Nanobody design against a DUF6966 domain

The target is a DUF6966 domain-containing protein from Cnuibacter physcomitrellae, possibly just one domain of the full protein.

Target sequence: METAQEFAETCRVLSQHLAENGRADWAATFERLADRAEEADGPDRVREVASDALALYGGMGSFADLVLLASSSGSREPDERLDRLRSALHRSAVALR

Starting nanobody: DVQLVESGGGSVQAGGSLRLSCAASGRTGDIYVAAWFRQAPGKEREFVVAILLRRGRTSYADSVKGRFTISVDNAKDTVYLQMNSLKPEDTAVYYCAAVPPLPGSSGLSQYWGLGTQVTVSS

The two are predicted to dock like this:
Amino acid sequence: METAQEFAETCRVLSQHLAENGRADWAATFERLADRAEEADGPDRVREVASDALALYGGMGSFADLVLLASSSGSREPDERLDRLRSALHRSAVALR
Amino acid sequence: DVQLVESGGGSVQAGGSLRLSCAASGRTGDIYVAAWFRQAPGKEREFVVAILLRRGRTSYADSVKGRFTISVDNAKDTVYLQMNSLKPEDTAVYYCAAVPPLPGSSGLSQYWGLGTQVTVSS
Repeated sequence: METAQEFAETCRVLSQHLAENGRADWAATFERLADRAEEADGPDRVREVASDALALYGGMGSFADLVLLASSSGSREPDERLDRLRSALHRSAVALR
Repeated sequence: DVQLVESGGGSVQAGGSLRLSCAASGRTGDIYVAAWFRQAPGKEREFVVAILLRRGRTSYADSVKGRFTISVDNAKDTVYLQMNSLKPEDTAVYYCAAVPPLPGSSGLSQYWGLGTQVTVSS
């Protein structure tokens, strides 16, 4: 059973990674989702937060389509980590809604 | 709306220090991330540092780690960038950004200041 605490931690790790890679806009979104999950006072609130997170994955230009521009080094590691975090969050959110 | 005013830029010799300020006014209560970016002439805007305001976590570009420090004065709604051991490569216009969380809309504008010039001579 996925917990709201695990969901919130994934959001915070994702937020940090996005901030480190210049996407402060998405970092702010996931930081707020983490706060909401930690502050939730019951399973209905947790399901709302999880559903809001899943809504970010839909459509052209959504979170699912986000690509990070690596430095001139050409490293793909930031996008590979983003993919892993994006998948972990999706699984966690599906489990909680 | 949020309005941002940068200050503290100027000219300094290599090895010197400067402290930039970014004062925020307006509806600042829903800002989750503050950041500094910079842009040298003819180059793309480059990430320098961000702070996740709720937990105080910071993220620095590799090129500035150990030399630059971001800090926040919540009482003044002001973010600072302490820049030490400055190099000619740090010469740029520095922009402050303030970022609210977005309810599902892509491409929402961050709030930006007008920028402050930093010039580091050899």

The site is mostly helical, with small residues such as Gly22, Ala24 and Ala28 set among charged ones such as Arg12, Glu31, Arg32 and Asp35. Numbering is sequential along each chain and follows no antibody scheme. All structures and binding effects here are model predictions, so experiments might show something different. Each step makes replacements in the nanobody and is compared with the incumbent, the best design so far.

Step 1 makes R55K and T58L in CDR2. Arg55 rests against target Arg12, despite their like charges, and forms a salt bridge with target Glu38; Thr58 has a backbone hydrogen bond to target Gln16. The pair is predicted to be neutral, and the starting design stays. Lysine keeps the arginine's contacts, plausibly because it too is long and positive, while Leu58 loses touch as the pose shifts.

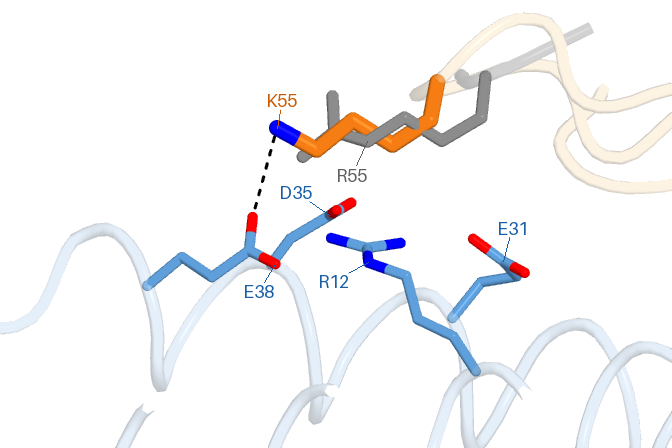
R55K near target Arg12, Glu31, Asp35 and Glu38, with the old side chain gray, the new one orange and target residues blue. Here and below, any dashes link polar atoms that lie close in one sampled model; the text follows the consensus of the predictions, so the two can differ.

Step 2 tries S59H and V99K. Ser59 hydrogen-bonds to target Gln16 and touches Glu20, while Val99 in CDR3 lies on target Ala24, Asp25 and Ala28. The prediction is strongly deleterious, with no reliable binding pose. A charge beside the alanines may be costly, though the histidine could also be responsible.

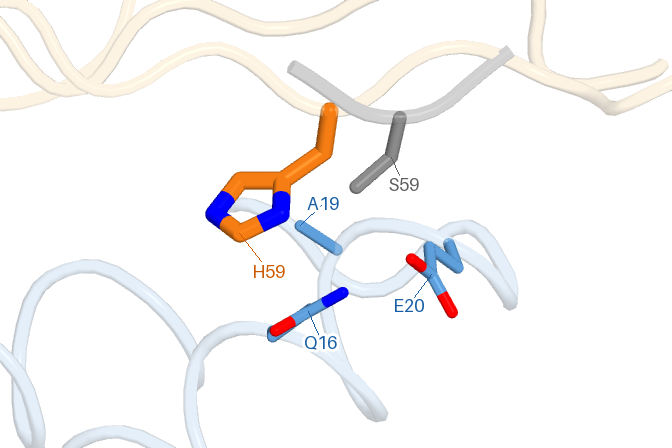
S59H near target Gln16, Ala19 and Glu20.

Step 3 combines V33I, R54Y and V99L. Val33 in CDR1 covers target Ala24, Ala27 and Ala28, next to Val99, and Arg54 grazes target Glu31 and Asp35. This set is also predicted to be strongly deleterious, and the pose becomes uncertain. Enlarging both valines may crowd the helix, and tyrosine removes a positive charge near acidic residues.

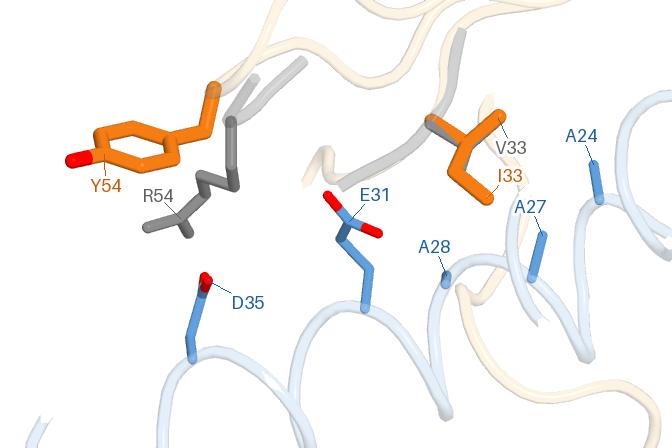
V33I and R54Y laid onto the earlier pose, near target Ala24, Ala27, Ala28, Glu31 and Asp35.

Step 4 brings R55Q, V99F and P101F, changing the partner of target Glu38, the valine on the alanine patch and a proline that lies against target Arg32. Together they are predicted to be deleterious. No dependable pose emerges; glutamine cannot form a salt bridge, but either new ring could matter as much.

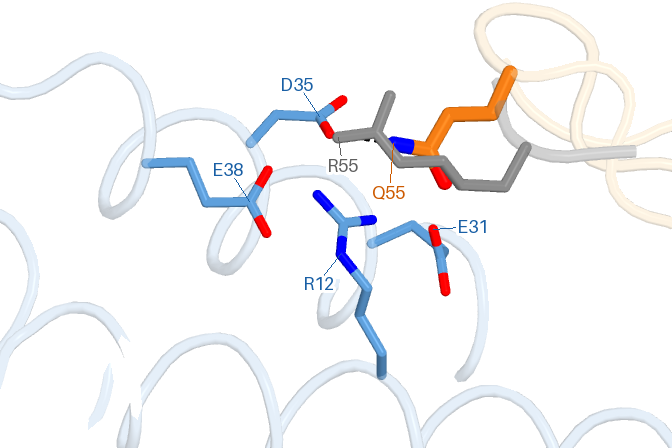
R55Q near target Arg12, Glu31, Asp35 and Glu38.

Step 5 joins R55Q with L102N and S106T. Apart from Arg55's salt bridge, little contact is involved: Leu102 brushes target Thr29, and Ser106 has no stable partner. The predicted effect is deleterious, again without a clear pose. The lost charge at 55 is a suspect shared with step 4.

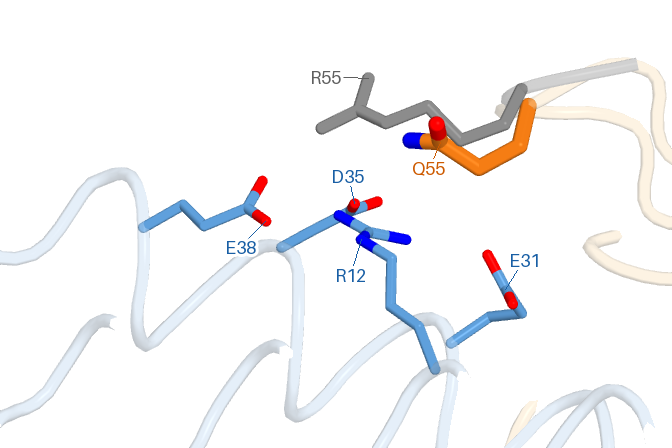
R55Q beside target Arg12, Glu31, Asp35 and Glu38.

Step 6 makes S59T, V99I and P100S, where Ser59 bonds to target Gln16, Val99 covers the alanine patch and Pro100 just reaches target Ala28. These replacements are predicted to be deleterious and leave the pose unresolved. The first two are chemically mild, and the contacts offer no explanation.

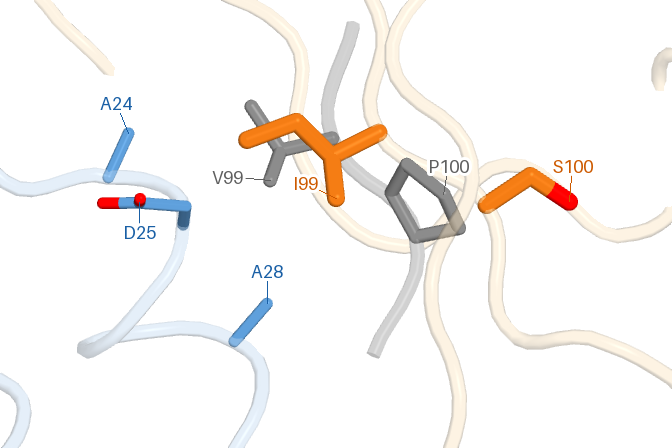
V99I and P100S near target Ala24, Asp25 and Ala28.

Step 7 pairs R55N, at the salt bridge to target Glu38, with S106D, at a position without steady contact. A strongly deleterious effect is predicted, and no pose is trustworthy. Both changes make the binder more negative, which probably suits this acid-rich surface poorly.

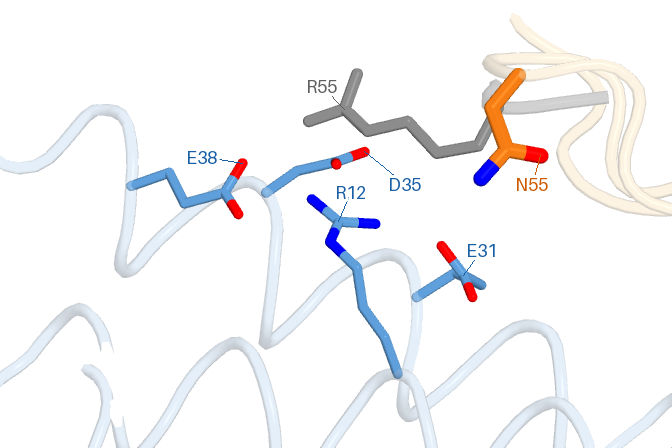
R55N near target Arg12, Glu31, Asp35 and Glu38.

Step 8 tests Y32E and P101I. The binder's Tyr32 lies across target Ala28, Glu31 and Arg32, the last of which Pro101 also touches. The pair is predicted to be strongly deleterious, with no settled pose. Glutamate likely sacrifices the ring's broad packing while bringing a like charge toward target Glu31.

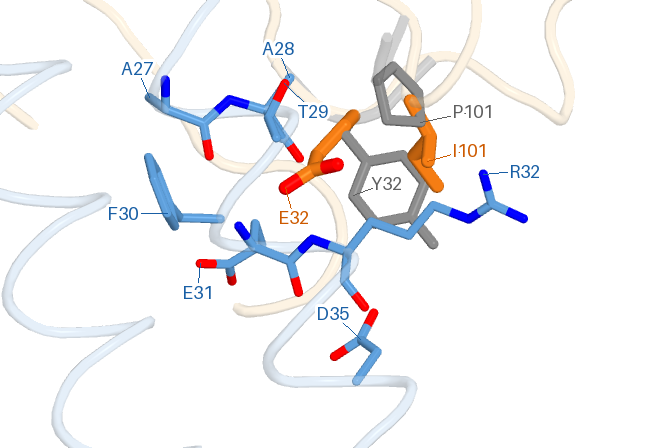
Y32E and P101I laid onto the earlier pose, near target Ala28, Glu31, Arg32 and Asp35.

Step 9 introduces L52Y, S59R and P101L. Leu52 in CDR2 sits against target Ser15 and Glu31, Ser59 bonds to target Gln16, and Pro101 meets target Arg32. The outcome is predicted to be neutral, so the incumbent is unchanged. In a shifted pose, Tyr52 keeps the Glu31 contact, Arg59 keeps the hydrogen bond and Leu101 only skims Arg32. Arg55 gains a salt bridge to target Glu39 while Val33 loses packing, so gains and losses may cancel.

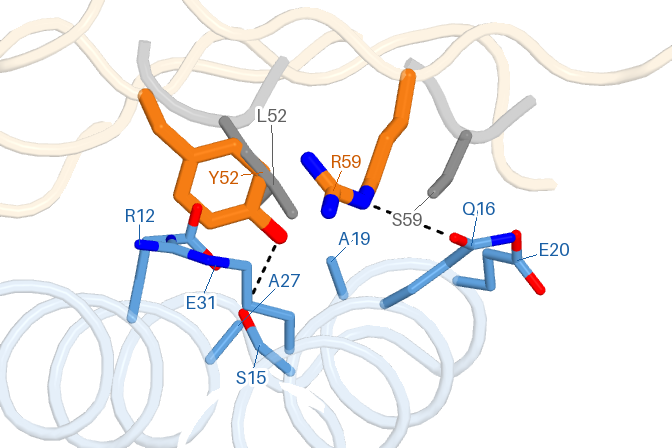
L52Y and S59R near target Ser15, Gln16, Glu20 and Glu31.

Step 10 makes L52E and P101W, replacing the leucine against target Ser15 and Glu31 and the proline against target Arg32. The prediction is strongly deleterious, and the binder has no convincing placement. Repulsion between the new glutamate and target Glu31 is one plausible cause.

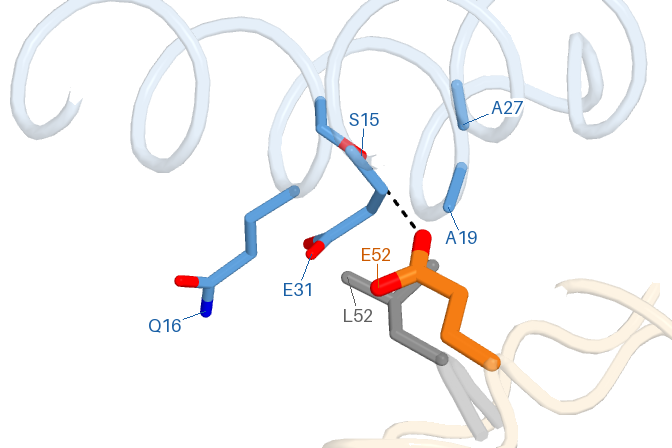
L52E near target Ser15, Gln16, Ala19 and Glu31.

Step 11 tries L52G and P100T, at the same leucine and at the proline that grazes target Ala28. This too is predicted to be strongly deleterious, without a reliable pose. Glycine presumably leaves a gap where leucine packed.

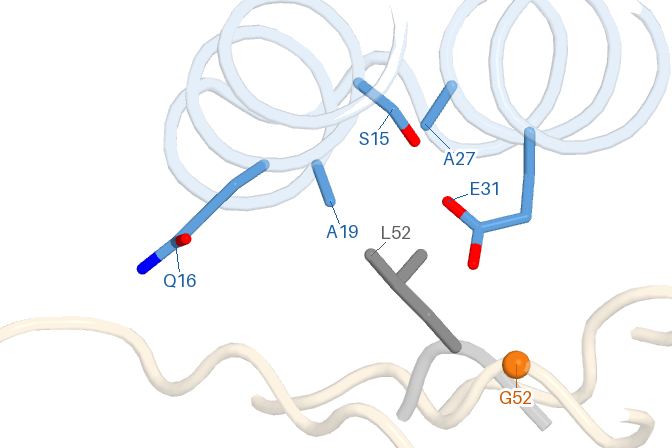
L52G near target Ser15, Gln16, Ala19 and Glu31.

Step 12 combines L52I, S106N and L108P. Leu52 touches target Ser15 and Glu31, whereas Ser106 and Leu108 in CDR3 have no lasting contacts. The set is predicted to be strongly beneficial, and all three replacements enter the incumbent. Ile52 stays on Glu31, and Asn106 and Pro108 make no steady contact. New bonds appear elsewhere: Tyr32 hydrogen-bonds to target Asp35, Arg55 forms a salt bridge with target Glu31, and Arg57 reaches the backbone of target Arg12. The replacements may seat the loops better, but their shares cannot be separated.

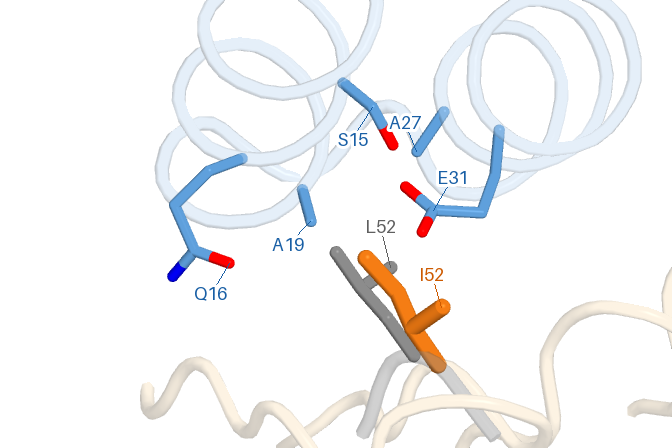
L52I near target Ser15, Gln16, Ala19 and Glu31.

Step 13 makes V33L and L102F. Val33 covers target Ala24, Ala27 and Ala28; Leu102 now lies on target Trp26, with a backbone hydrogen bond to Thr29. A strongly deleterious effect is predicted, and the pose is no longer well defined. As in step 3, a larger residue at 33 may not fit, though neither step isolates it.

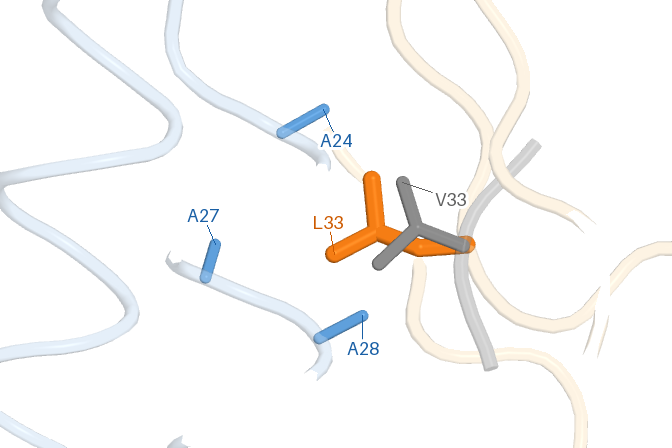
V33L near target Ala24, Ala27 and Ala28.

Step 14 pairs R54K with Q110T. Arg54 now presses against target Asp35 and forms salt bridges with it and Glu39, while Gln110 brushes target Asp25. The pair is predicted to be strongly deleterious. Lys54 retains the salt bridges and Thr110 the light contact, but packing on Asp35 disappears, as do Val33's contact with target Ala24 and Arg55's bridge to target Glu31. Preserving charge seems not to be enough to preserve the fit.

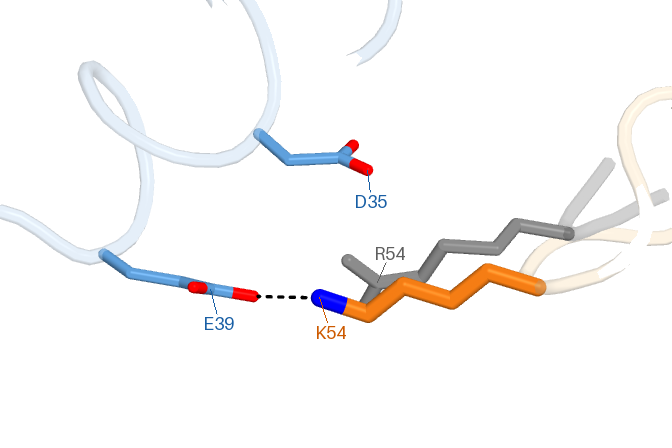
R54K near target Asp35 and Glu39.

Step 15 tests R57I and P100V. Arg57 hydrogen-bonds to target Gln16 and the Arg12 backbone and pairs with Glu31, but sits near Arg12's positive charge; Pro100 hardly reaches target Ala28. The change is predicted to be beneficial, and both replacements are carried forward. Ile57 lies against Gln16, and Val100 has no steady contact. Arg55 takes over the bond to Arg12's backbone and settles onto Glu31, giving up target Glu38, while Pro101 gains target Ala28. Less crowding of positive charges may outweigh the lost polar bonds.

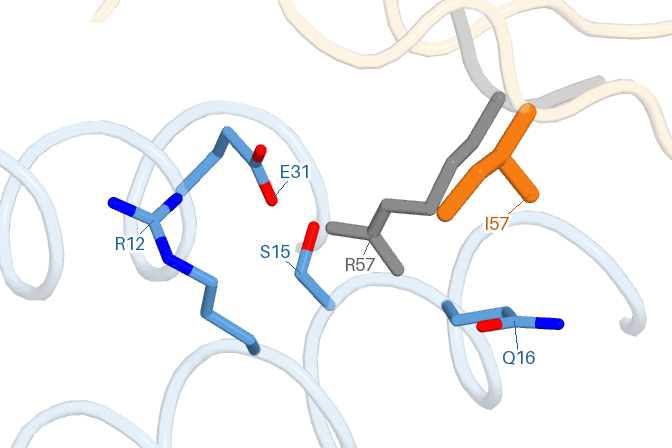
R57I near target Arg12, Ser15, Gln16 and Glu31.

Step 16 brings I52Q and V99H. Ile52 lies against target Gln16 and Glu31, and Val99 against target Ala24, Asp25 and Ala28. The predicted effect is strongly deleterious. Gln52 trades its packing for a hydrogen bond to target Ser15, His99 loses Ala28, and Arg55 loses its backbone bond and its packing on Glu31. Polar side chains appear to be poor substitutes at one or both positions.

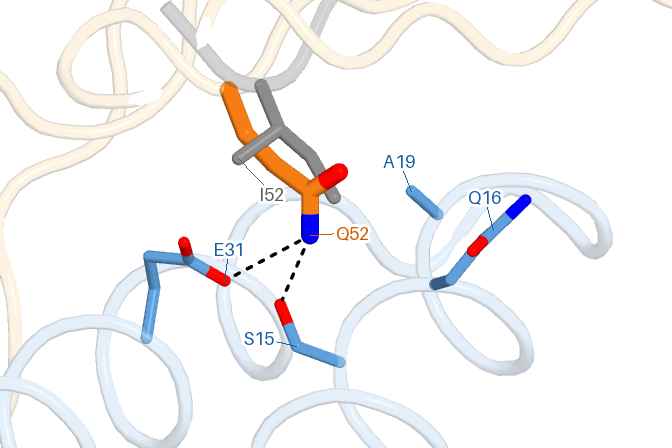
I52Q near target Ser15, Gln16, Ala19 and Glu31.

Step 17 makes I52L, N106W and P108L. Ile52 touches target Gln16 and Glu31, Asn106 has no stable partner, and Pro108 now rests on target Asp25. The set is predicted to be deleterious. Trp106 reaches target Ala55 and Leu56, and Leu108 keeps Asp25, but Leu52 moves from Glu31 to Ala19 and Arg55 stops packing on Glu31. The added surface apparently fails to make up for undoing two replacements from step 12.

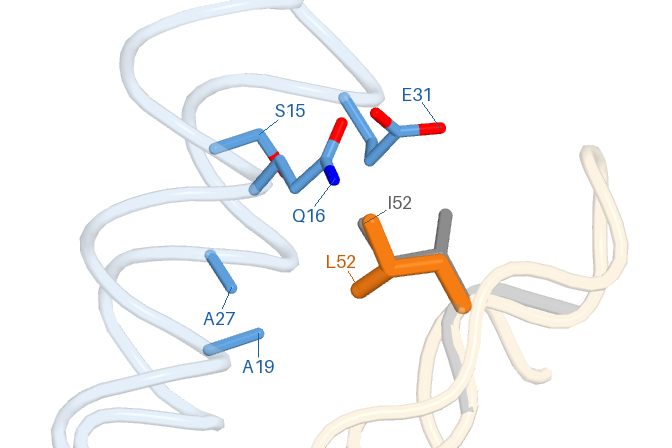
I52L near target Ser15, Gln16, Ala19 and Glu31.

Step 18 tries S59A and V99W. Ser59 by now only rests against target Glu20, and Val99 still covers target Ala24, Asp25 and Ala28. This pair is predicted to be beneficial and joins the incumbent. Ala59 touches both target Ala19 and Glu20, and Trp99 lies on Ala24 and Asp25. Tyr32 adds packing on target Asp35, and Ser105 meets target Asp52. Alanine may suit a spot where the hydroxyl no longer bonds; the contacts do not explain why tryptophan is accepted when earlier variants at 99 were not.

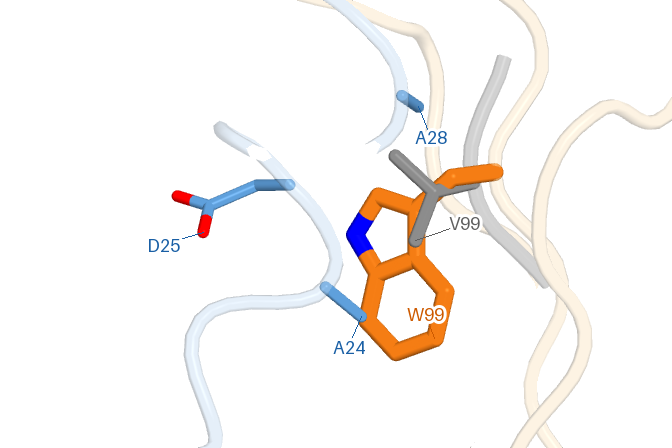
V99W near target Ala24, Asp25 and Ala28.

Step 19 combines W99R, G104H and S105R. Trp99 covers target Ala24 and Asp25, Gly104 has a backbone hydrogen bond to target Arg36, and Ser105 touches target Asp52. The prediction is strongly deleterious, with no dependable pose, and the incumbent stands. Arginine may suit position 99 as poorly as lysine seemed to, or losing glycine may distort the loop.

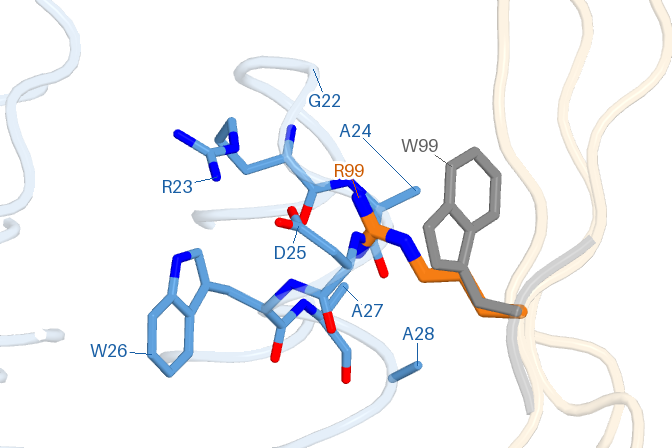
W99R laid onto the earlier pose, near target Ala24, Asp25 and Ala28.

The best design is that of step 18, carrying L52I, R57I, S59A, V99W, P100V, S106N and L108P. It is predicted to be far better than the start, with a confidently modelled interface.

Final nanobody: DVQLVESGGGSVQAGGSLRLSCAASGRTGDIYVAAWFRQAPGKEREFVVAIILRRGITAYADSVKGRFTISVDNAKDTVYLQMNSLKPEDTAVYYCAAWVPLPGSNGPSQYWGLGTQVTVSS

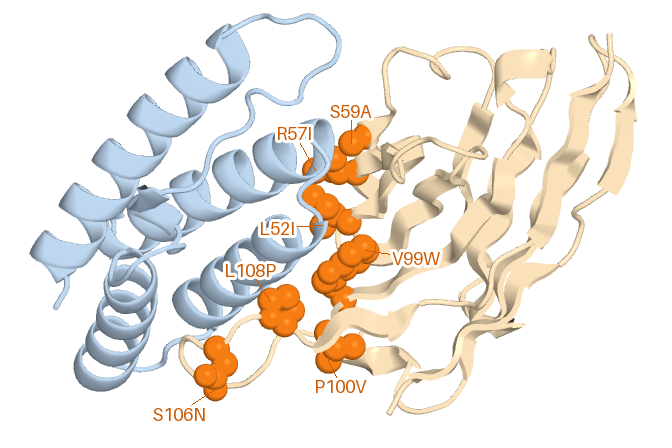
The whole final complex, with the target pale blue, the binder pale orange and side chains that differ from the start as orange spheres.

For this target, the predictions favor nonpolar packing on the helices, flanked by well-placed arginines. Compact Val33 covers target Ala24, Ala27 and Ala28, with Trp99 on Ala24 and Asp25, and framework Phe47 on Gly22. Ile52, Ile57 and small Ala59 cover the stretch from target Ser15 to Glu20. Aromatic Tyr32 both packs and hydrogen-bonds at target Arg32 and Asp35, while Arg54 and Arg55 pair with target Asp35 and Glu31. In CDR3, Pro101, Gly104, Ser105 and Pro108 add contacts with target Arg32, Arg36, Asp52 and Asp25, respectively.

The predictions disfavor acidic replacements near target Glu31, glycine or glutamine at binder position 52, larger residues at 33, positive charge at 99 and loss of the positive charge at 55. Because every step changes several residues together, these preferences are inferences from combinations.